# Helical minibinder against Bizionia shikimate kinase

A valine at the very end of the target chain marked this site on Bizionia shikimate kinase. Beside it lay a hydrophobic patch spanning two helices, bordered by acidic side chains. The starting binder was a 64-residue helical protein that met this surface with its first two helices.

Target sequence: MNIILLGYMTSGKSIIGQKLSQILEKPFQDLDDYIEIKENMSISDIFKTRGEIYFRKIESKHLSSFLQQKDVVMSLGGGTPCYGNNMALIKQQPDALSVYLNVSVAELGNRLFLNKASRPLVSHLVSQEEVTEFVGKHIFERLNFYNQANISVNGNKTPDEIVESIILKLV

Starting binder: EDAAKALIRRLLRGIQSDDASDSPEARRYYKKTLVSLVKELREARRNGMSPGEIDEIARKFFRQ

Computed backbone of the complex, before any changes:
Amino acid sequence: MNIILLGYMTSGKSIIGQKLSQILEKPFQDLDDYIEIKENMSISDIFKTRGEIYFRKIESKHLSSFLQQKDVVMSLGGGTPCYGNNMALIKQQPDALSVYLNVSVAELGNRLFLNKASRPLVSHLVSQEEVTEFVGKHIFERLNFYNQANISVNGNKTPDEIVESIILKLV
Amino acid sequence: EDAAKALIRRLLRGIQSDDASDSPEARRYYKKTLVSLVKELREARRNGMSPGEIDEIARKFFRQ
């Protein structure tokens, strides 16, 4: 059984995924890392040299092969569910649980503001209020995809509480 | 189903505790027990077992 974590950037997919991996004794894998290995190129460089349309095409291709793995805890990129047929492909996987890490806009804005220098989408914004407004608009466009996950969990809780919530939904 | 969830919470507390009183062997046992329990409960639900039947599976693990 695969566990597939999805949610906005800074929602804690890697932290939660690694904790689940340790507790359930399943490998943790991130789709963006998988893509970079398969392409032998960073996602940043793929965007710069080939553009977003090309990236979304290879993302869908690699997502298809990535999902064929067995008994893995998986994290997806924040945009991955929102493009092409990707969310449909995720939903049709047998013996898999997709999980939306639902973190509030306010908390995501705070997390993103503290790290804005490393995030090109928001690095030009000056205040936390501007970052939070951007996050709110951006999530609004994506919610219809995230809400298609098999379950949603309150991502504002502690990592241990979030992990407990996910494991209780498996049974 | 309440018994099953209560047991899962107890096992998770044992796994996630930073308390020095728990040995590495005990944490490995809690992890193995949790993994086996989750597997059996998922199989039981797939086979259409009632909530009461699912709680009986969990009680079996509690007695071990």

Every structure here, and every gain, loss or tie, was computed rather than measured. Each step applied mutations to the binder, starting from the best design so far.

## Around the target's last helix and terminal valine

Step 1. The binder bearing K5->M was predicted to engage the target about as tightly as the starting design, which was retained. On binder helix 1, K5 had rested against target L168. Methionine kept that contact and also reached target V171, but the extra hydrophobic contact brought no evident benefit.

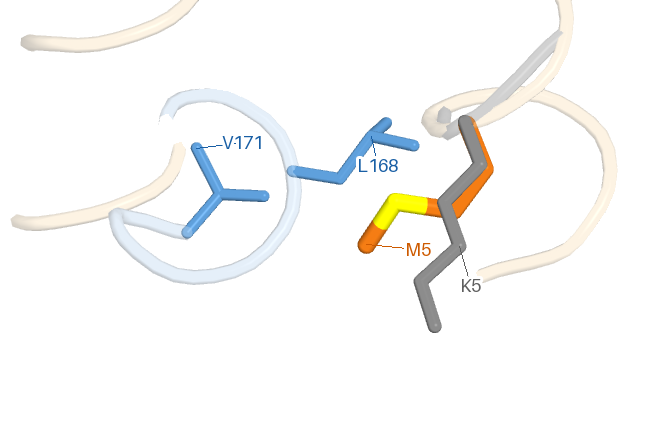
K5->M beside target L168 and V171, with the old side chain in gray, the new one in orange and target residues in blue. Throughout, dashed lines are the polar contacts of just the one model drawn; the text follows the consensus of the predictions, so the two can differ.

Step 2. Mutation I8->W sent predicted affinity sharply down and was dropped. I8, on helix 1, had nestled against target L168 and V171. The tryptophan variant could not be placed reliably, so its contacts were unknown. The indole was plausibly too large for the space that isoleucine filled.

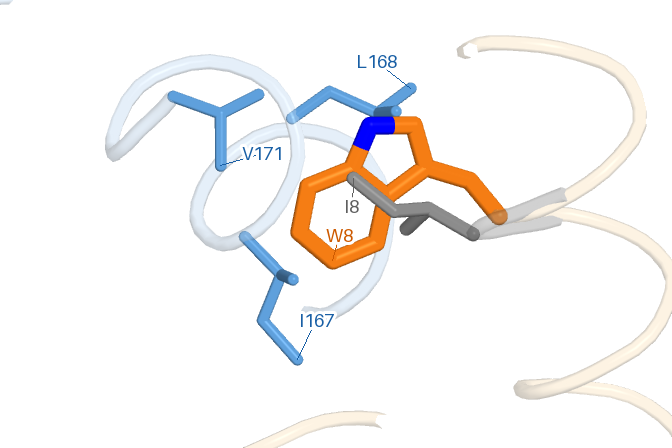
I8->W laid onto the earlier design's pose, with target I167, L168 and V171.

Step 3. With L41->D, the modelled interface was far worse than that of the best design so far. L41, on helix 2, had lain against target V171, and the aspartate variant gave no dependable binding arrangement. A short, charged side chain was probably a poor cover for the hydrophobic valine.

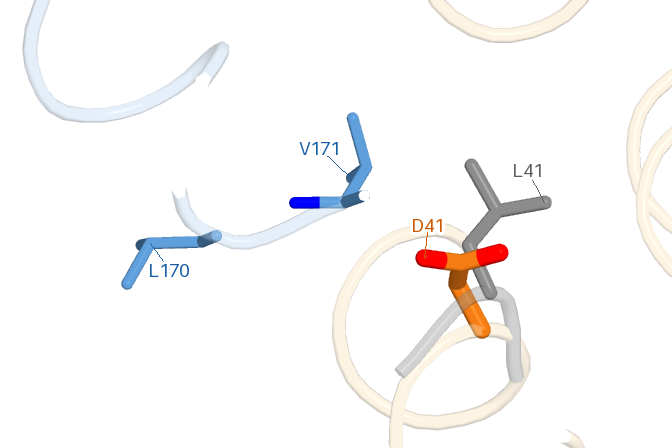
L41->D near target L170 and V171.

Step 4. The binder carrying L12->H was expected to bind less tightly and was set aside. From helix 1, L12 had touched target I23, E164 and I167, spanning both target helices, whereas histidine met only E164. Binder I15 also lost target I23, and the salt bridge to target E164 passed from binder R9 to R13. The polar ring seemed unable to replace leucine in this hydrophobic seam.

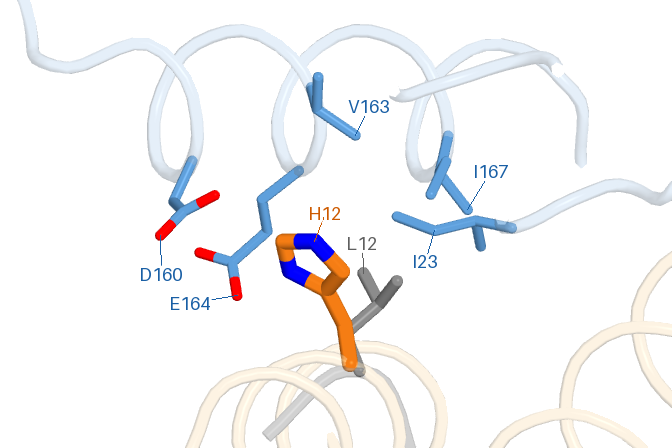
L12->H among target I23, D160, V163, E164 and I167.

## The flanks at target L168 and Q22 to E25

Step 5. Mutations K5->L/K31->V lowered predicted affinity, and neither was kept. Leucine touched target L168 just as lysine had. On helix 2, K31 had hydrogen-bonded to the backbone of target Q22 and leaned on I23, while valine touched only target E25. Losing that hydrogen bond may have mattered, but this step could not separate the two mutations.

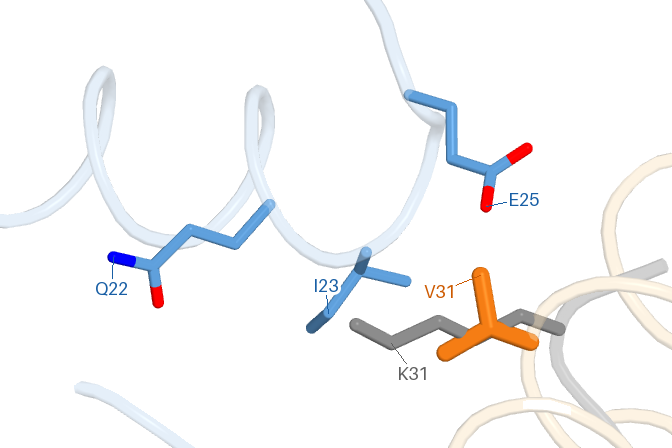
K31->V with target Q22, I23 and E25.

Step 6. For K31->R, the computed interface was about equal to that of the best design so far, so lysine stayed. Arginine kept target I23 and exchanged the hydrogen bond to Q22 for a salt bridge with E25. Binder R42 also stopped packing against target L170. The gains and losses appeared to cancel.

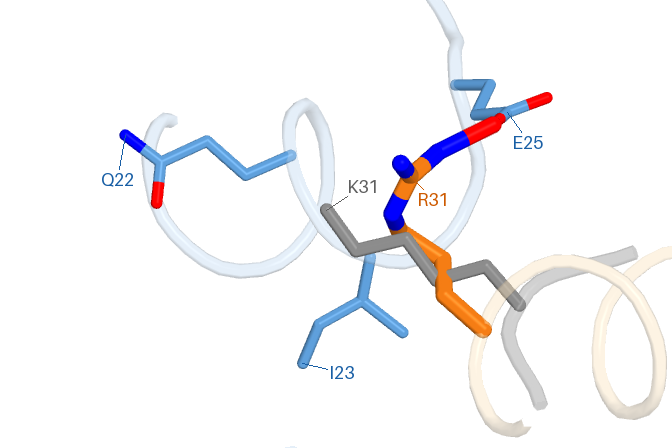
K31->R with target Q22, I23 and E25.

Step 7. The binder bearing K5->R was predicted to hold the target about as tightly as before and was not adopted. Arginine lay against target L168 as lysine had, one long, positive side chain standing in for another.

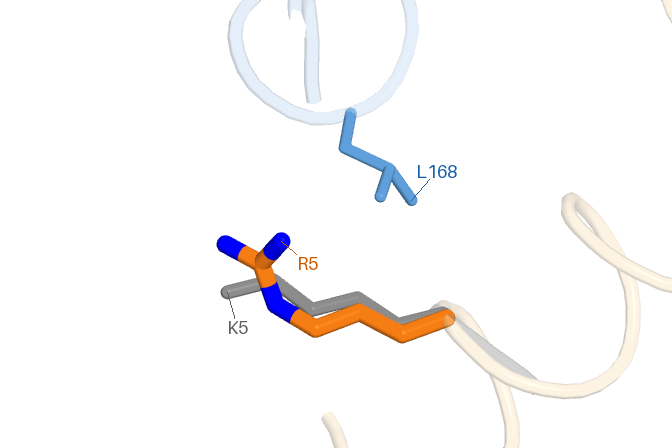
K5->R beside target L168.

Step 8. Mutation K5->G raised predicted affinity and gave a new best design so far. Glycine only grazed target L168, where lysine had packed against it, so added contact could not explain the gain. Removing the side chain may have relieved crowding that lysine, methionine and arginine all shared.

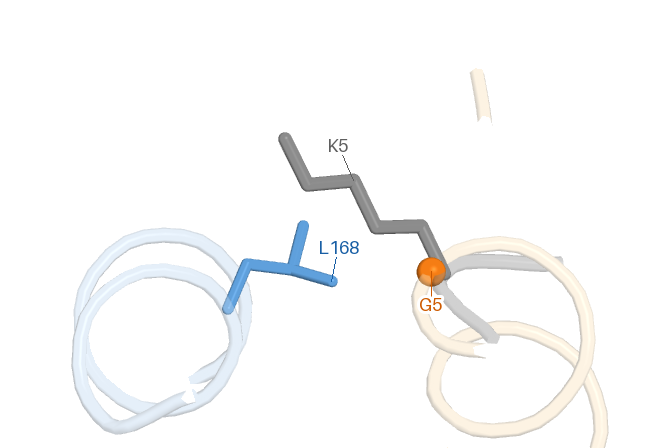
K5->G beside target L168.

## The acidic border and neighboring leucines

Step 9. With R9->K, the modelled interface was roughly level with that of the best design so far, and arginine stayed. Both side chains reached from helix 1 to target E164 and L168, but only arginine formed a salt bridge with E164. That particular bridge seemed dispensable, at least while the position remained positive.

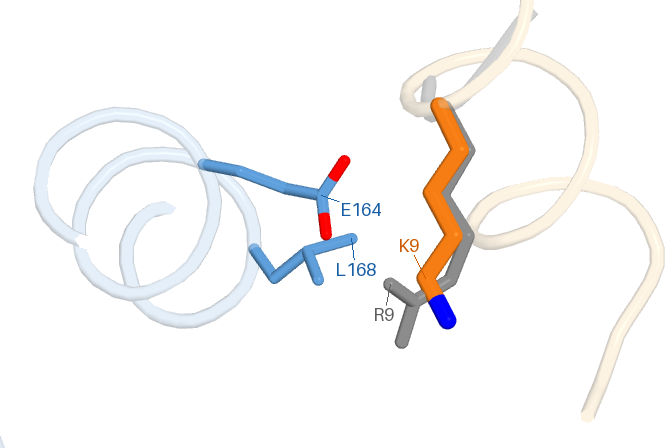
R9->K with target E164 and L168.

Step 10. The binder carrying V35->I was predicted to engage the target more tightly, and the mutation was carried forward alongside G5. On helix 2, valine had touched target L24, and isoleucine reached E25 as well. One more carbon probably filled spare room while preserving the branched, hydrophobic character.

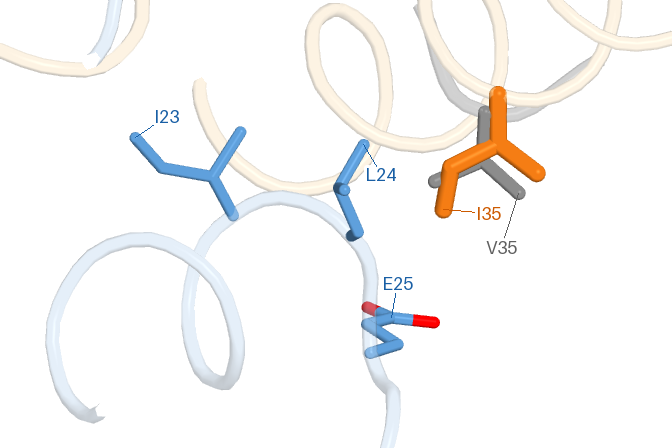
V35->I with target I23, L24 and E25.

Step 11. Mutation R9->E brought predicted affinity down and was discarded. Glutamate still touched target E164, but it put two negative charges close together where arginine had made a salt bridge. Since lysine had lost the bridge without penalty, repulsion was the likelier cause.

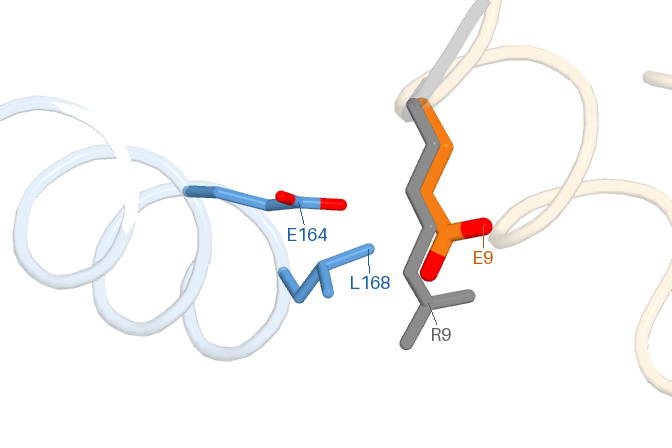
R9->E with target E164 and L168.

Step 12. For G5->L/K39->A, the computed interface was worse than that of the best design so far, and both mutations were dropped. Leucine restored packing against target L168, while binder L34 lost a contact with target I167. Position 39, on helix 2, had no lasting target contact as either residue. Renewed bulk at position 5 was a plausible cause, though the pair alone could not establish it.

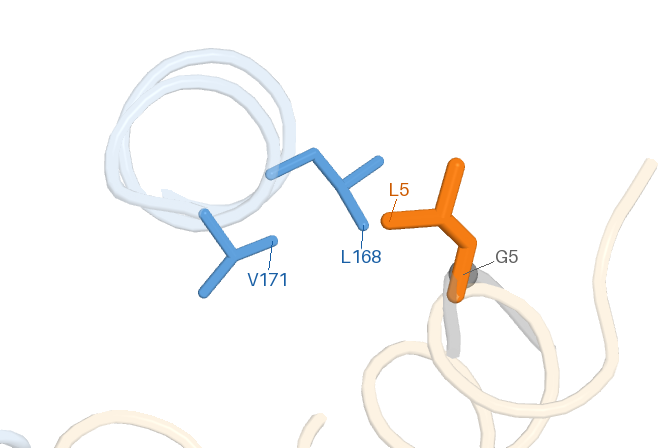
G5->L with target L168 and V171.

## The two ends of the site, at target D160 and D95

Step 13. The binder bearing Q16->M was expected to bind more tightly and became the best design so far. On helix 1, glutamine had touched target I23 and D160 and hydrogen-bonded to the latter. Methionine kept both contacts without the bond, and binder L34 lost its contact with target I167. A flexible, nonpolar side chain perhaps suited target I23 well enough to outweigh those losses.

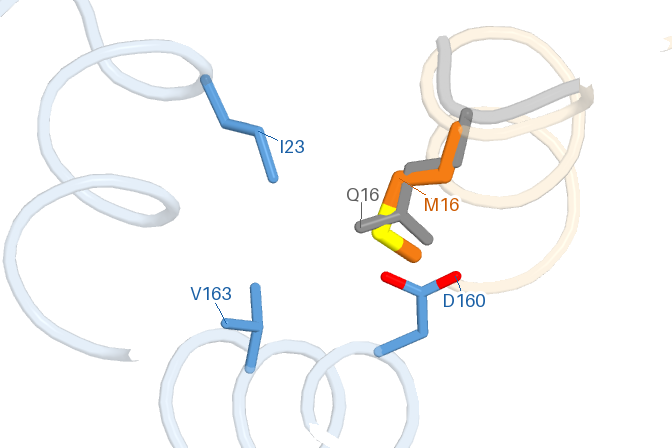
Q16->M with target I23, D160 and V163.

Step 14. Mutations R42->Q/N47->A moved predicted affinity up, and both were kept. On helix 2, R42 had packed against target M1 and L170, formed a salt bridge with D95 and hydrogen-bonded to the L170 backbone. Glutamine retained only the backbone bond. Binder position 47 made no steady target contact before or after, although alanine generally favors a helix more than asparagine does. The contacts did not explain the gain, and neither mutation could be credited alone.

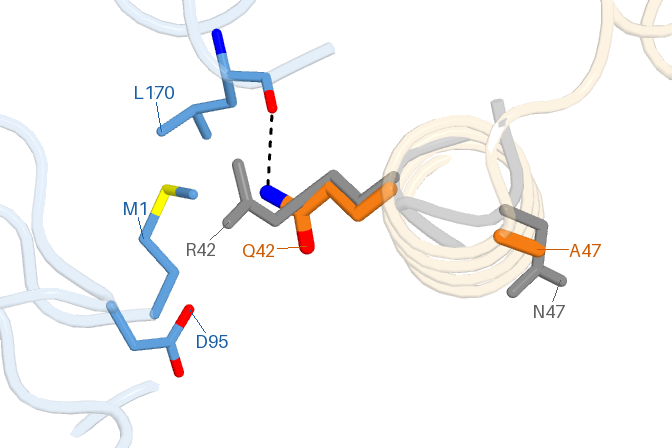
R42->Q/N47->A with target M1, D95 and L170.

## The binding face and its surroundings

Step 15. With K31->R on this newer background, the modelled interface was again about equal to that of the best design so far, and lysine stayed. By then K31 had its own salt bridge to target E25. Arginine kept that bridge and the contact with target I23 but lost the Q22 hydrogen bond, while binder K32 gained a bridge to E25. Either long, positive residue appeared to serve.

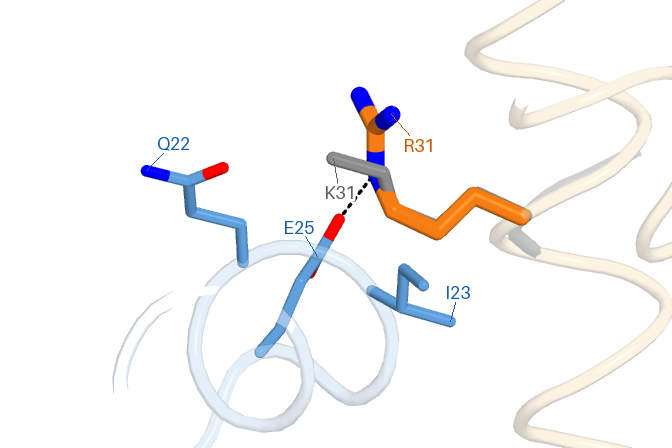
K31->R beside target Q22, I23 and E25.

Step 16. The binder carrying E56->A was predicted to engage the target about as tightly as the best design so far and was not adopted. This helix 3 position had no persistent target contact with either side chain, consistent with the neutral result.

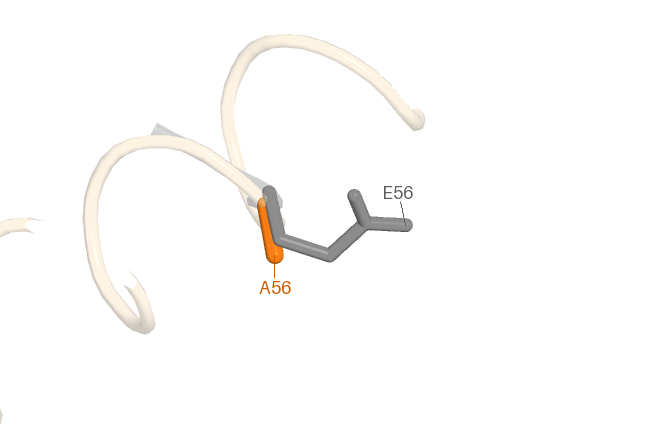
E56->A, with no target residue close enough to be drawn.

Step 17. Mutation G5->L, on its own, lowered predicted affinity, so glycine stayed. Leucine pressed against target L168, which glycine had only brushed, and binder R9 lost its salt bridge to target E164. Leucine was therefore unfavorable even without K39->A, supporting the idea that helix 1 sat better with no side chain here.

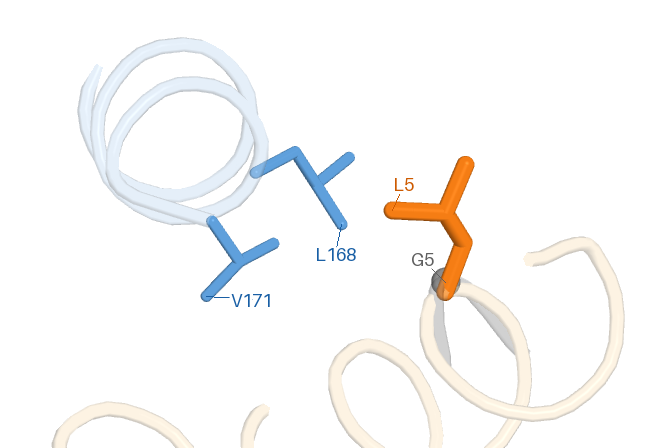
G5->L beside target L168 and V171.

Step 18. For S21->A, the computed interface roughly matched that of the best design so far, and serine was retained. The residue lay in a binder loop, where neither serine nor alanine made regular contact with the target.

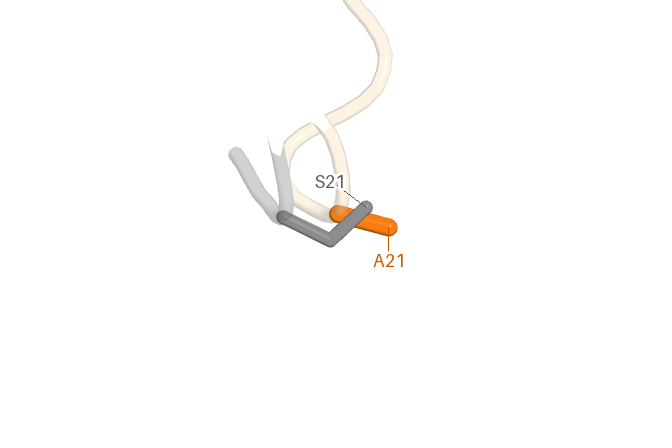
S21->A, with no target residue near enough to be shown.

Step 19. The binder bearing L41->W was predicted to bind far less tightly and was rejected. Tryptophan still touched target V171, but binder R45 no longer packed against that valine, while binder Q42 gained packing against target L170. The large ring probably disturbed the fit around the chain end. Together with the aspartate result, this suggested that position 41 needed both hydrophobicity and moderate size.

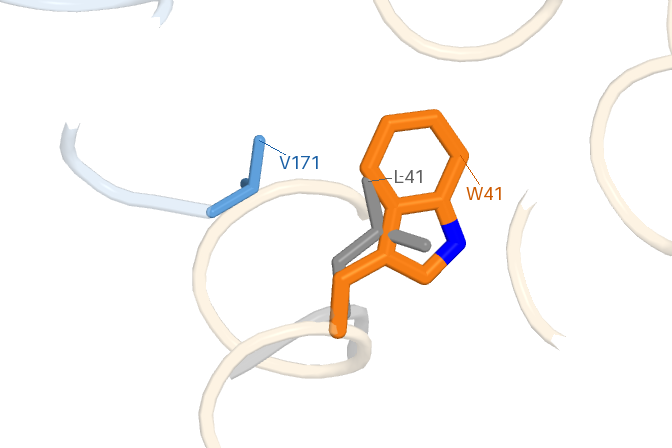
L41->W beside target V171.

## The whole interface

The best design overall carried K5->G/Q16->M/V35->I/R42->Q/N47->A. Its predicted binding was far better than that of the starting design, and its interface was modelled with confidence. In that complex, binder R46 supplied the salt bridge to target D95 that R42 had originally made.

Final binder: EDAAGALIRRLLRGIMSDDASDSPEARRYYKKTLISLVKELQEARRAGMSPGEIDEIARKFFRQ

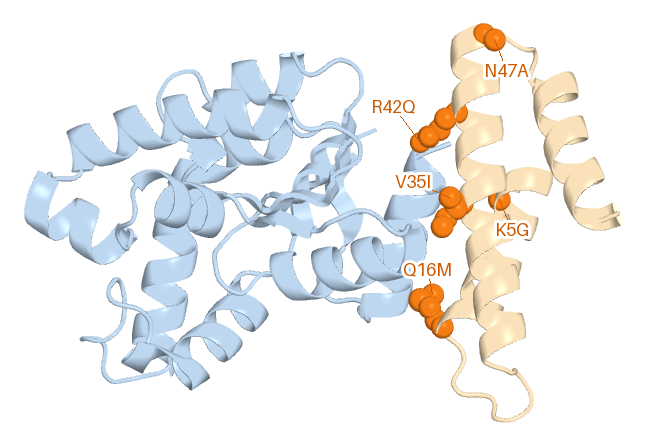
The final complex, with the target in pale blue, the binder in pale orange and side chains that differ from the start as orange spheres.

The predictions favored medium-sized hydrophobic side chains at the center of the interface. Binder I8 and L41, accompanied by V38, surrounded target V171, while binder L12 spanned target I23 and I167 with I15 alongside. Methionine at binder position 16 and isoleucine at 35 each improved on this arrangement. Position 5, facing target L168, did best as glycine.

Around the border, the predictions favored lysine or arginine at binder positions 9 and 31, opposite target E164 and E25. Binder Q42 and R45 donated hydrogen bonds to the backbone of target L170 and V171, though Q42 was tested only together with A47. The choices to avoid were tryptophan at binder position 8 or 41, aspartate at 41, histidine at 12, leucine in place of glycine at 5, and a negative charge at 9.